# Nanobody replacements against a Devosia YCII-related protein

The target is a YCII-related domain-containing protein from Devosia sp.

Target sequence: MRWIAIFTNKVNTQKLREAHLQAHLEYFSAQTKITLAGSTTPHGSSASNGGVWVIKDASYEEALKICEDDPFFIAGLRQRIDLFEYKVAPKFENAV

Starting nanobody (both chains numbered sequentially): QVQLQESGGGLVQPGGSLRLSCAASGSGFVPFEMGWYRQAPGKQREQVATISIIGTTNYADSVKGRFTISRDNAKNTVYLQMNSLKPEDTAVYYCNAEALDLGDDWFDSWGQGTQVTVSS

The predicted pose of the binder on its target:
């Protein structure tokens, strides 16, 4: 199954992000099932409020574990994770 | 902003070896992918080798088995061990880092280059 994970960050997390960015990027790079990743920034803001991962070939439990083993999650940077099954139109199957 | 400083280039005979080093200095960023590129006179710059933040490597076919890329994340430094050098390896070698800053902006940084000359 394919999943979309939508991360919402807590407010005022700049110091936490600085402390854990190296570990987060190392963790992310090791994940072979993450097929798309990016951060989000609200319109008019200079600061990120979260991010999005697409995870393929995983059960719900496996996809959730991938999200929760992230150093950013362990350090408490994420306020919430919204994890949904993600069904892709055939034209875009190879994009995600 | 990150600054990249290459060292280790020079003149060597065919069959010789050189070790290139490149240190990334500055603050407020994490180098994600680092690598070496080269440009010979009259040619386009080409990828030689890359290494990910977790040590995954890629090599151009022309250097496989002769060149080895490595990195030290604690020092933000990437190395290129070049063995069995050939005249066709003669080029300016450039260090590259793809990095993420604390504001979530991805950027590329390039060194000024170091000359490698392989000549009998």
């Amino acid at each position: 199954m394919r999943w979309i994970a939508i991360f919402t960050n807590k407010v005022n997390t700049q110091k936490l992000r600085e402390a854990h960015l190296q570990a987060h990027l190392e963790y992310f790079s090791a994940q072979t099932k993450i097929t798309l990743a990016g951060s989000t920034t609200p319109h008019g803001s200079s600061a990120s409020n979260g991010g999005v991962w697409v995870i393929k070939d995983a059960s719900y439990e496996e996809a959730l574990k991938i999200c929760e083993d992230d150093p950013f999650f362990i350090a408490g940077l994420r306020q919430r994770i919204d994890l949904f099954e993600y069904k892709v139109a055939p034209k875009f199957e190879n994009a995600v | 902003q990150v600054q990249l400083q290459e060292s280790g280039g020079g003149l060597v005979q065919p069959g010789g070896s050189l070790r290139l080093s490149c240190a990334a200095s500055g603050s407020g960023f994490v180098p994600f992918e680092m690598g070496w590129y080269r440009q010979a006179p009259g040619k386009q710059r080409e990828q030689v080798a890359t290494i990910s933040i977790i040590g995954t490597t890629n090599y151009a076919d022309s250097v496989k088995g002769r060149f080895t890329i490595s990195r030290d994340n604690a020092k933000n430094t990437v190395y290129l061990q070049m063995n069995s050098l050939k005249p066709e390896d003669t080029a300016v070698y450039y260090c590259n880092a793809e990095a993420l800053d604390l504001g979530d902006d991805w950027f590329d940084s390039w060194g000024q280059g170091t000359q490698v000359t392989v000549s009998s």

All structures and binding effects here are computed predictions, not experimental measurements.

## Contacts from the three CDRs

V30S is expected to weaken binding. In the binder's CDR1, valine rests against the target's helical residues L21, Q22 and L25, whereas serine reaches only L21. A small polar group probably covers these leucines poorly, and the starting sequence remains the working design.

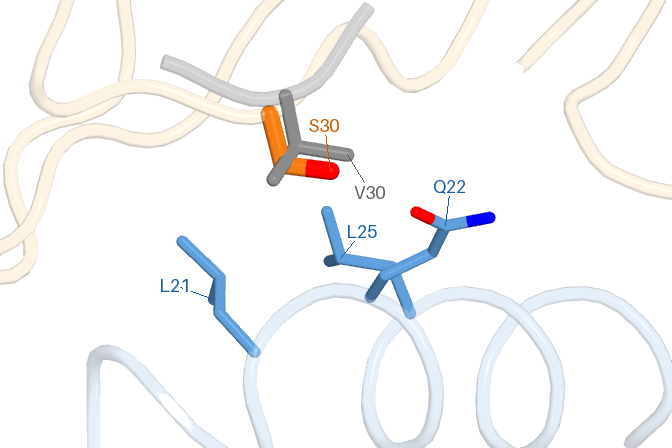
V30S beside target L21, Q22 and L25, with the old side chain gray, the new one orange and target residues blue. Each close-up shows one of several predicted models, with close polar atoms joined by dashes; the text counts only contacts that most of the models share.

Carrying D104M, the binder probably binds about as well as the working design. This CDR3 aspartate forms a salt bridge with target R17 and hydrogen bonds with S39 and S48. Methionine instead lies against R17, L21 and S48, with a backbone hydrogen bond to S39. The new contacts may offset the lost charge pairing, but the replacement is not kept.

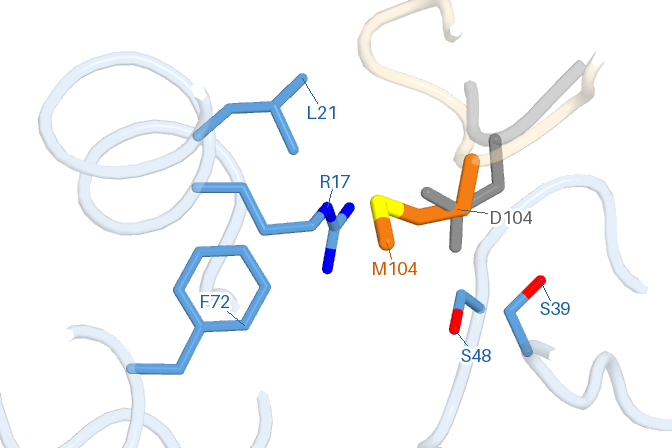
D104M among target R17, L21, S39 and S48.

For I54V, the computed result is weaker binding. The CDR2 isoleucine spans target E26, S29 and A30. Valine, one carbon smaller, loses A30, suggesting that reach matters here.

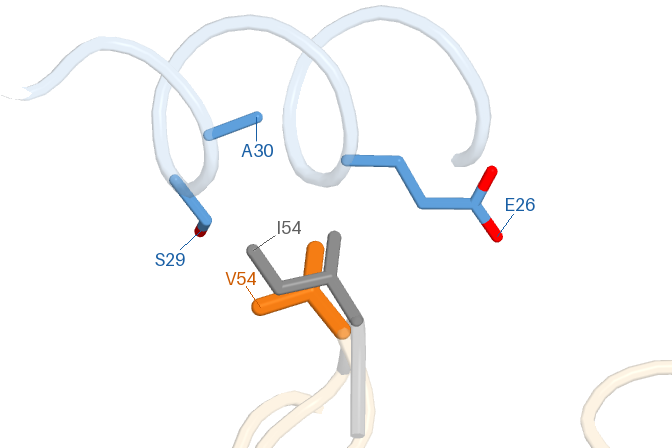
I54V beside target E26, S29 and A30.

With V30N/D101V/D104Y, predicted binding falls sharply. The replacements remove the valine from target L21 and L25, change an aspartate that only grazes R17 and L21, and remove the salt bridge to R17. No reliable bound arrangement emerges, so the loss cannot be assigned to one replacement.

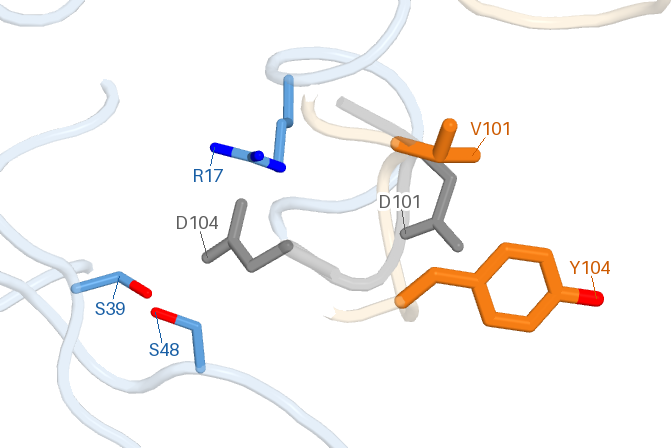
D104Y and D101V near target R17, S39 and S48, with the variant laid onto the earlier design's pose.

## CDR3 positions 103 and 102

Per the model, G103N probably boosts affinity. Glycine makes no consistent target contact, while asparagine meets S46 in a target loop, and the binder's D104 settles against S48. A polar side chain plausibly suits this serine-rich edge. N103 joins the working design.

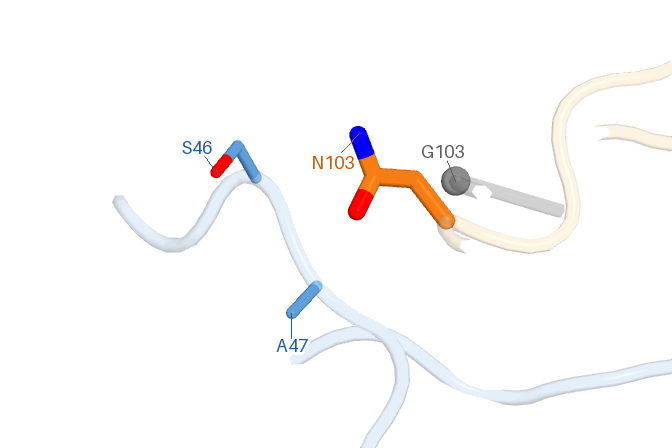
G103N beside target S46 and A47.

The L102F variant brings no predicted gain or loss. Leucine touches target E18 and hydrogen-bonds to R17 through its backbone. Phenylalanine keeps both, adding contact with L21 and a backbone hydrogen bond to Q14. Extra contacts evidently need not improve a design, and L102 stays.

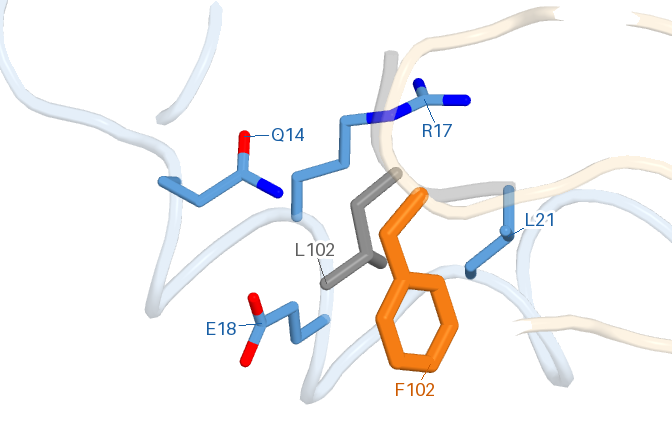
L102F beside target Q14, R17, E18 and L21.

## Along the target helix

V30E/F32L/D101F is expected to weaken binding greatly. It puts a charge where valine meets target L21 and L25, shrinks the side chain covering L25 and F28, and adds a ring at the peripheral position 101. The complex cannot be placed with confidence. Burying glutamate could be costly, but that effect is not isolated.

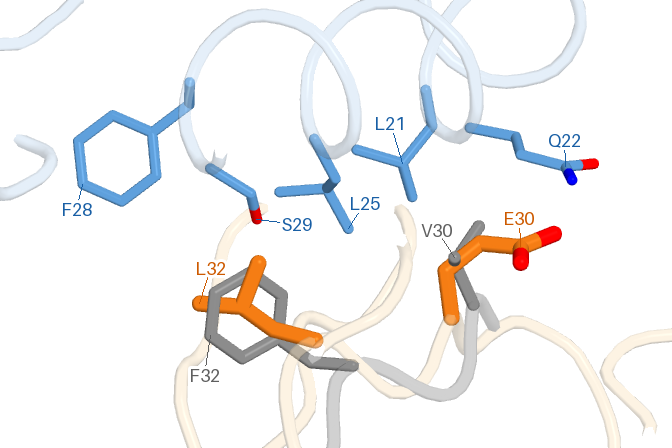
V30E and F32L near target L21, Q22, L25 and F28.

Carrying L100E, the binder is probably weaker than the working design. The CDR3 leucine lies on target L25, and glutamate touches both L21 and L25. Contact persists, so the likely cost is stripping water from a carboxylate to set it against leucines. L100 stays.

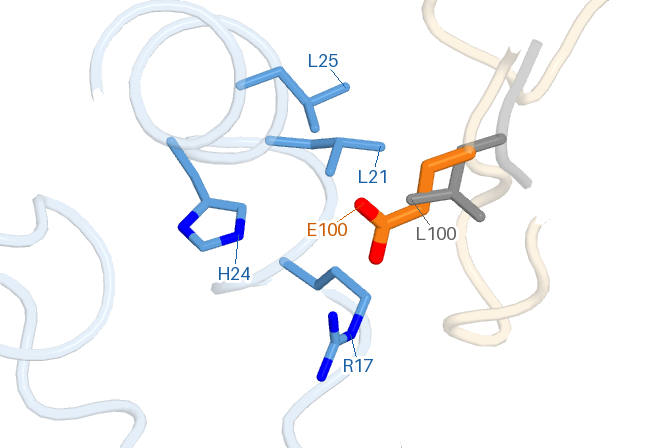
L100E near target R17, L21, H24 and L25.

The calculation for I54T gives weaker binding. Like valine, threonine keeps target E26 and S29 but loses A30. Since a polar and a nonpolar replacement both fall short, isoleucine's extra length is the simplest explanation.

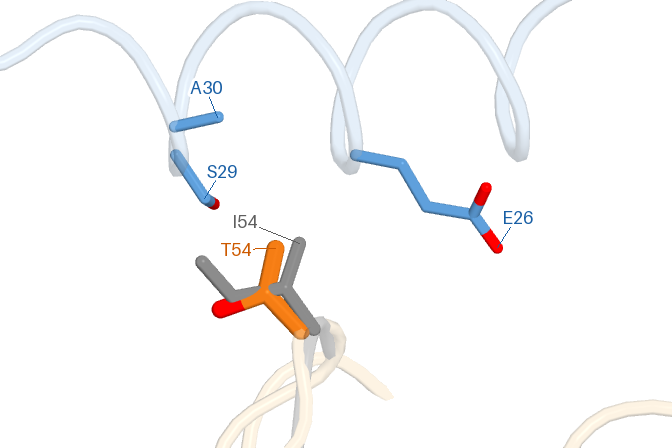
I54T beside target E26, S29 and A30.

## Around target R17

For I53P/D101N/D104E, the predicted direction is steeply downward. Proline trades the CDR2 isoleucine's contact with target L25 for S29, and asparagine at 101 only brushes L21. Glutamate at 104 hydrogen-bonds to target N9 and S39, but loses the R17 salt bridge despite keeping the charge. Uncovering L25 and losing that pairing may both contribute.

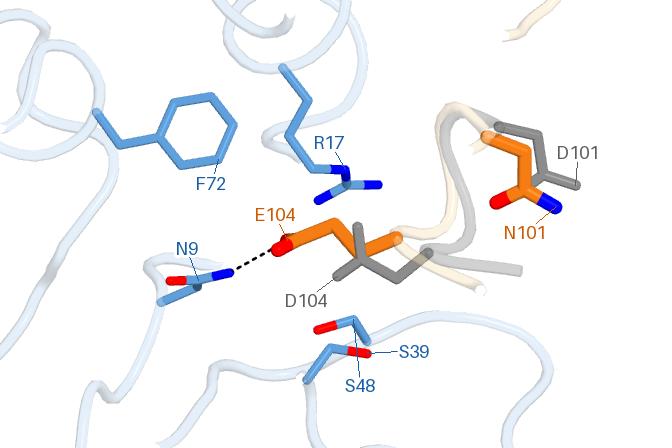
D104E and D101N near target N9, R17, S39 and S48.

According to the model, D104Y probably lowers affinity a great deal. Tyrosine touches target R17, S39 and S48, but loses the salt bridge and the hydrogen bond to S48. Methionine was tolerated without the salt bridge, so charge loss alone is an unlikely explanation. A bulky, rigid ring may fit poorly where a flexible chain can adjust. D104 stays.

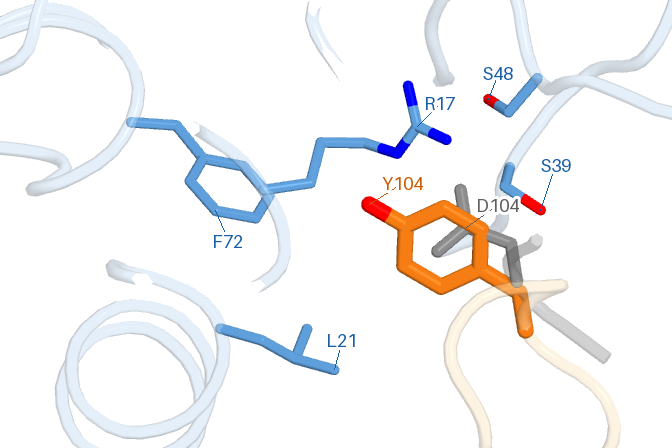
D104Y among target R17, L21, S39, S48 and F72.

## The patch around target L25

The V30T variant is predicted to bind worse and is dropped. Threonine has nearly valine's shape and still touches target L21, Q22 and L25, but replaces a methyl with a hydroxyl. Together with the serine result, this suggests that the site prefers a nonpolar side chain.

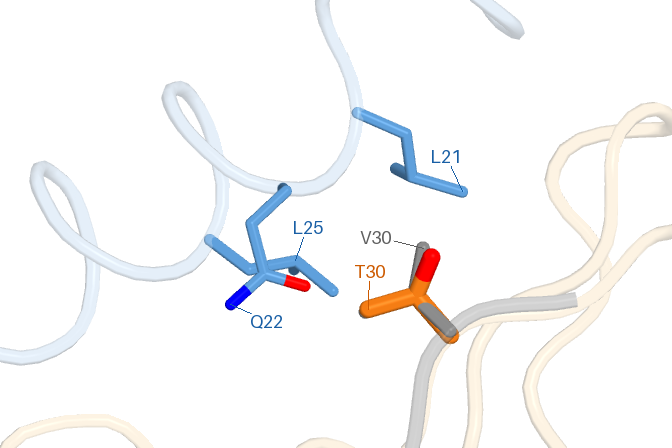
V30T beside target L21, Q22 and L25.

F32A is expected to improve binding. Phenylalanine covers target L25 and F28, while alanine keeps only L25. Elsewhere, the binder's L100 gains contact with L21, and L102 and D104 rest against R17, although L102 loses its backbone hydrogen bond. Removing the ring may let CDR3 settle better, but the contacts do not clearly explain the gain. A32 enters the working design.

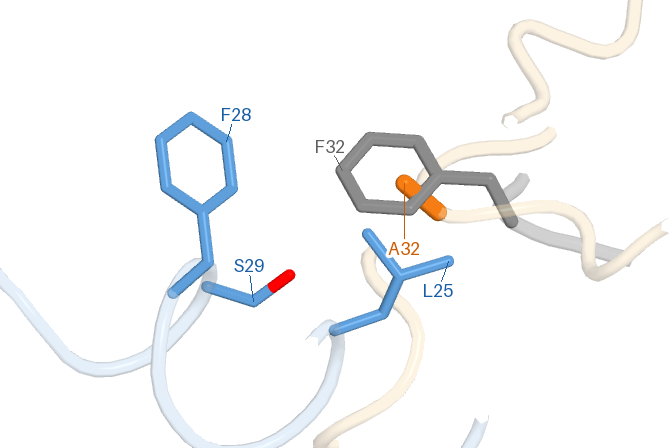
F32A beside target L25, F28 and S29.

Carrying V30T/L100N/D104Y, the binder is probably far weaker than the working design. Two nonpolar residues facing target L21 and L25 become polar, and the aspartate paired with R17 becomes a ring. No dependable complex is predicted. V30T and D104Y were each unfavorable alone, so the effect of L100N remains unknown.

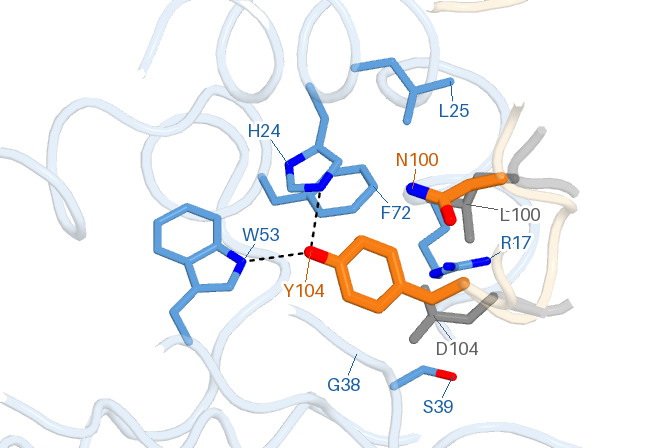
D104Y and L100N near target R17, H24, L25 and S39.

## CDR3 beside the target strand and loops

For W106I, the computed result is much weaker binding. The CDR3 tryptophan lies across target L25 and F28, and with isoleucine the binder has no trustworthy docked position. Both side chains are hydrophobic, so tryptophan's broad, flat ring probably matters, whether for covering the target or supporting the loop. W106 stays.

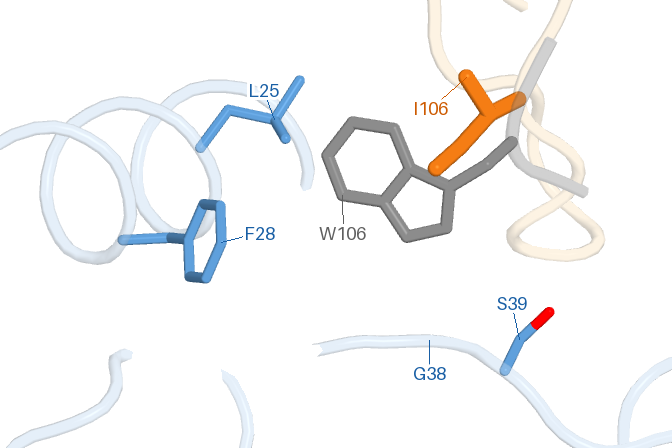
W106I near target L25, F28, G38 and S39.

With S52D/D104G/D105I, predicted binding moves upward. Neither S52 nor D105 of the binder had a lasting target contact. Now D52 grazes target S29 and I105 rests on T41. Glycine at 104 gives up the R17 salt bridge and the S48 contacts, but keeps the backbone hydrogen bond to S39.

The binder's N103 also gains contact with target A47 and a backbone-to-backbone hydrogen bond with S48. Its W106 reaches G38, while V30 loses Q22. Glycine may let CDR3 lie closer to the target, although no single replacement can be credited. All three are carried forward.

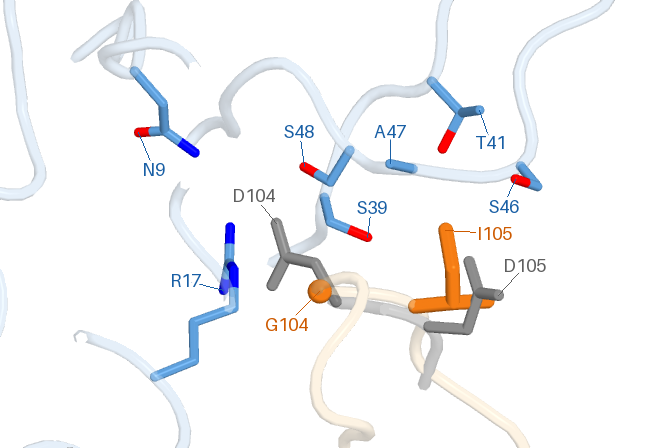
D104G and D105I near target R17, S39, T41, A47 and S48.

## What the target wants from a binder

The best design combines F32A/S52D/G103N/D104G/D105I. It is predicted to bind far better than the start, and its interface is modelled with confidence.

Final sequence: QVQLQESGGGLVQPGGSLRLSCAASGSGFVPAEMGWYRQAPGKQREQVATIDIIGTTNYADSVKGRFTISRDNAKNTVYLQMNSLKPEDTAVYYCNAEALDLNGIWFDSWGQGTQVTVSS

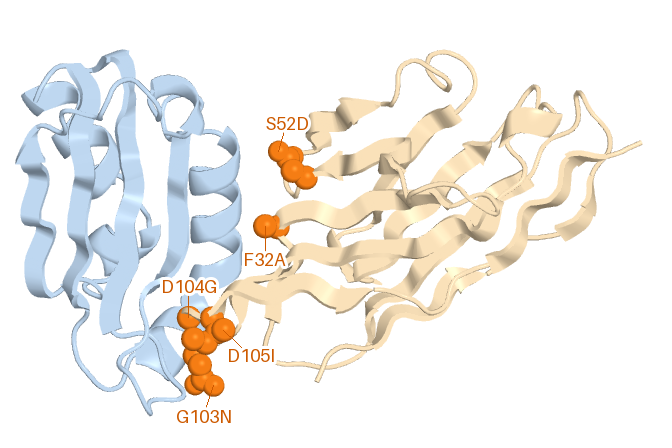
The whole final complex, with the target pale blue, the binder pale orange and side chains that differ from the start as orange spheres.

The predictions favor nonpolar cover over the target helix around L21 and L25, supplied by the binder's V30, A32, I53, L100 and W106. They favor valine at 30, leucine at 100 and the large tryptophan ring at 106, but small alanine over phenylalanine at 32. At 54, they favor isoleucine, long enough to reach target A30. Position 102 accepts either leucine or phenylalanine.

Beside the target's strand and loops, they favor asparagine at 103 and, as part of a combined change, glycine at 104 and isoleucine at 105. This arrangement makes backbone hydrogen bonds to target S39 and S48 and does without the R17 salt bridge. The predictions argue against hydroxyl side chains at 30, glutamate at 100, shorter side chains at 54, tyrosine at 104 and exchanging W106 for isoleucine.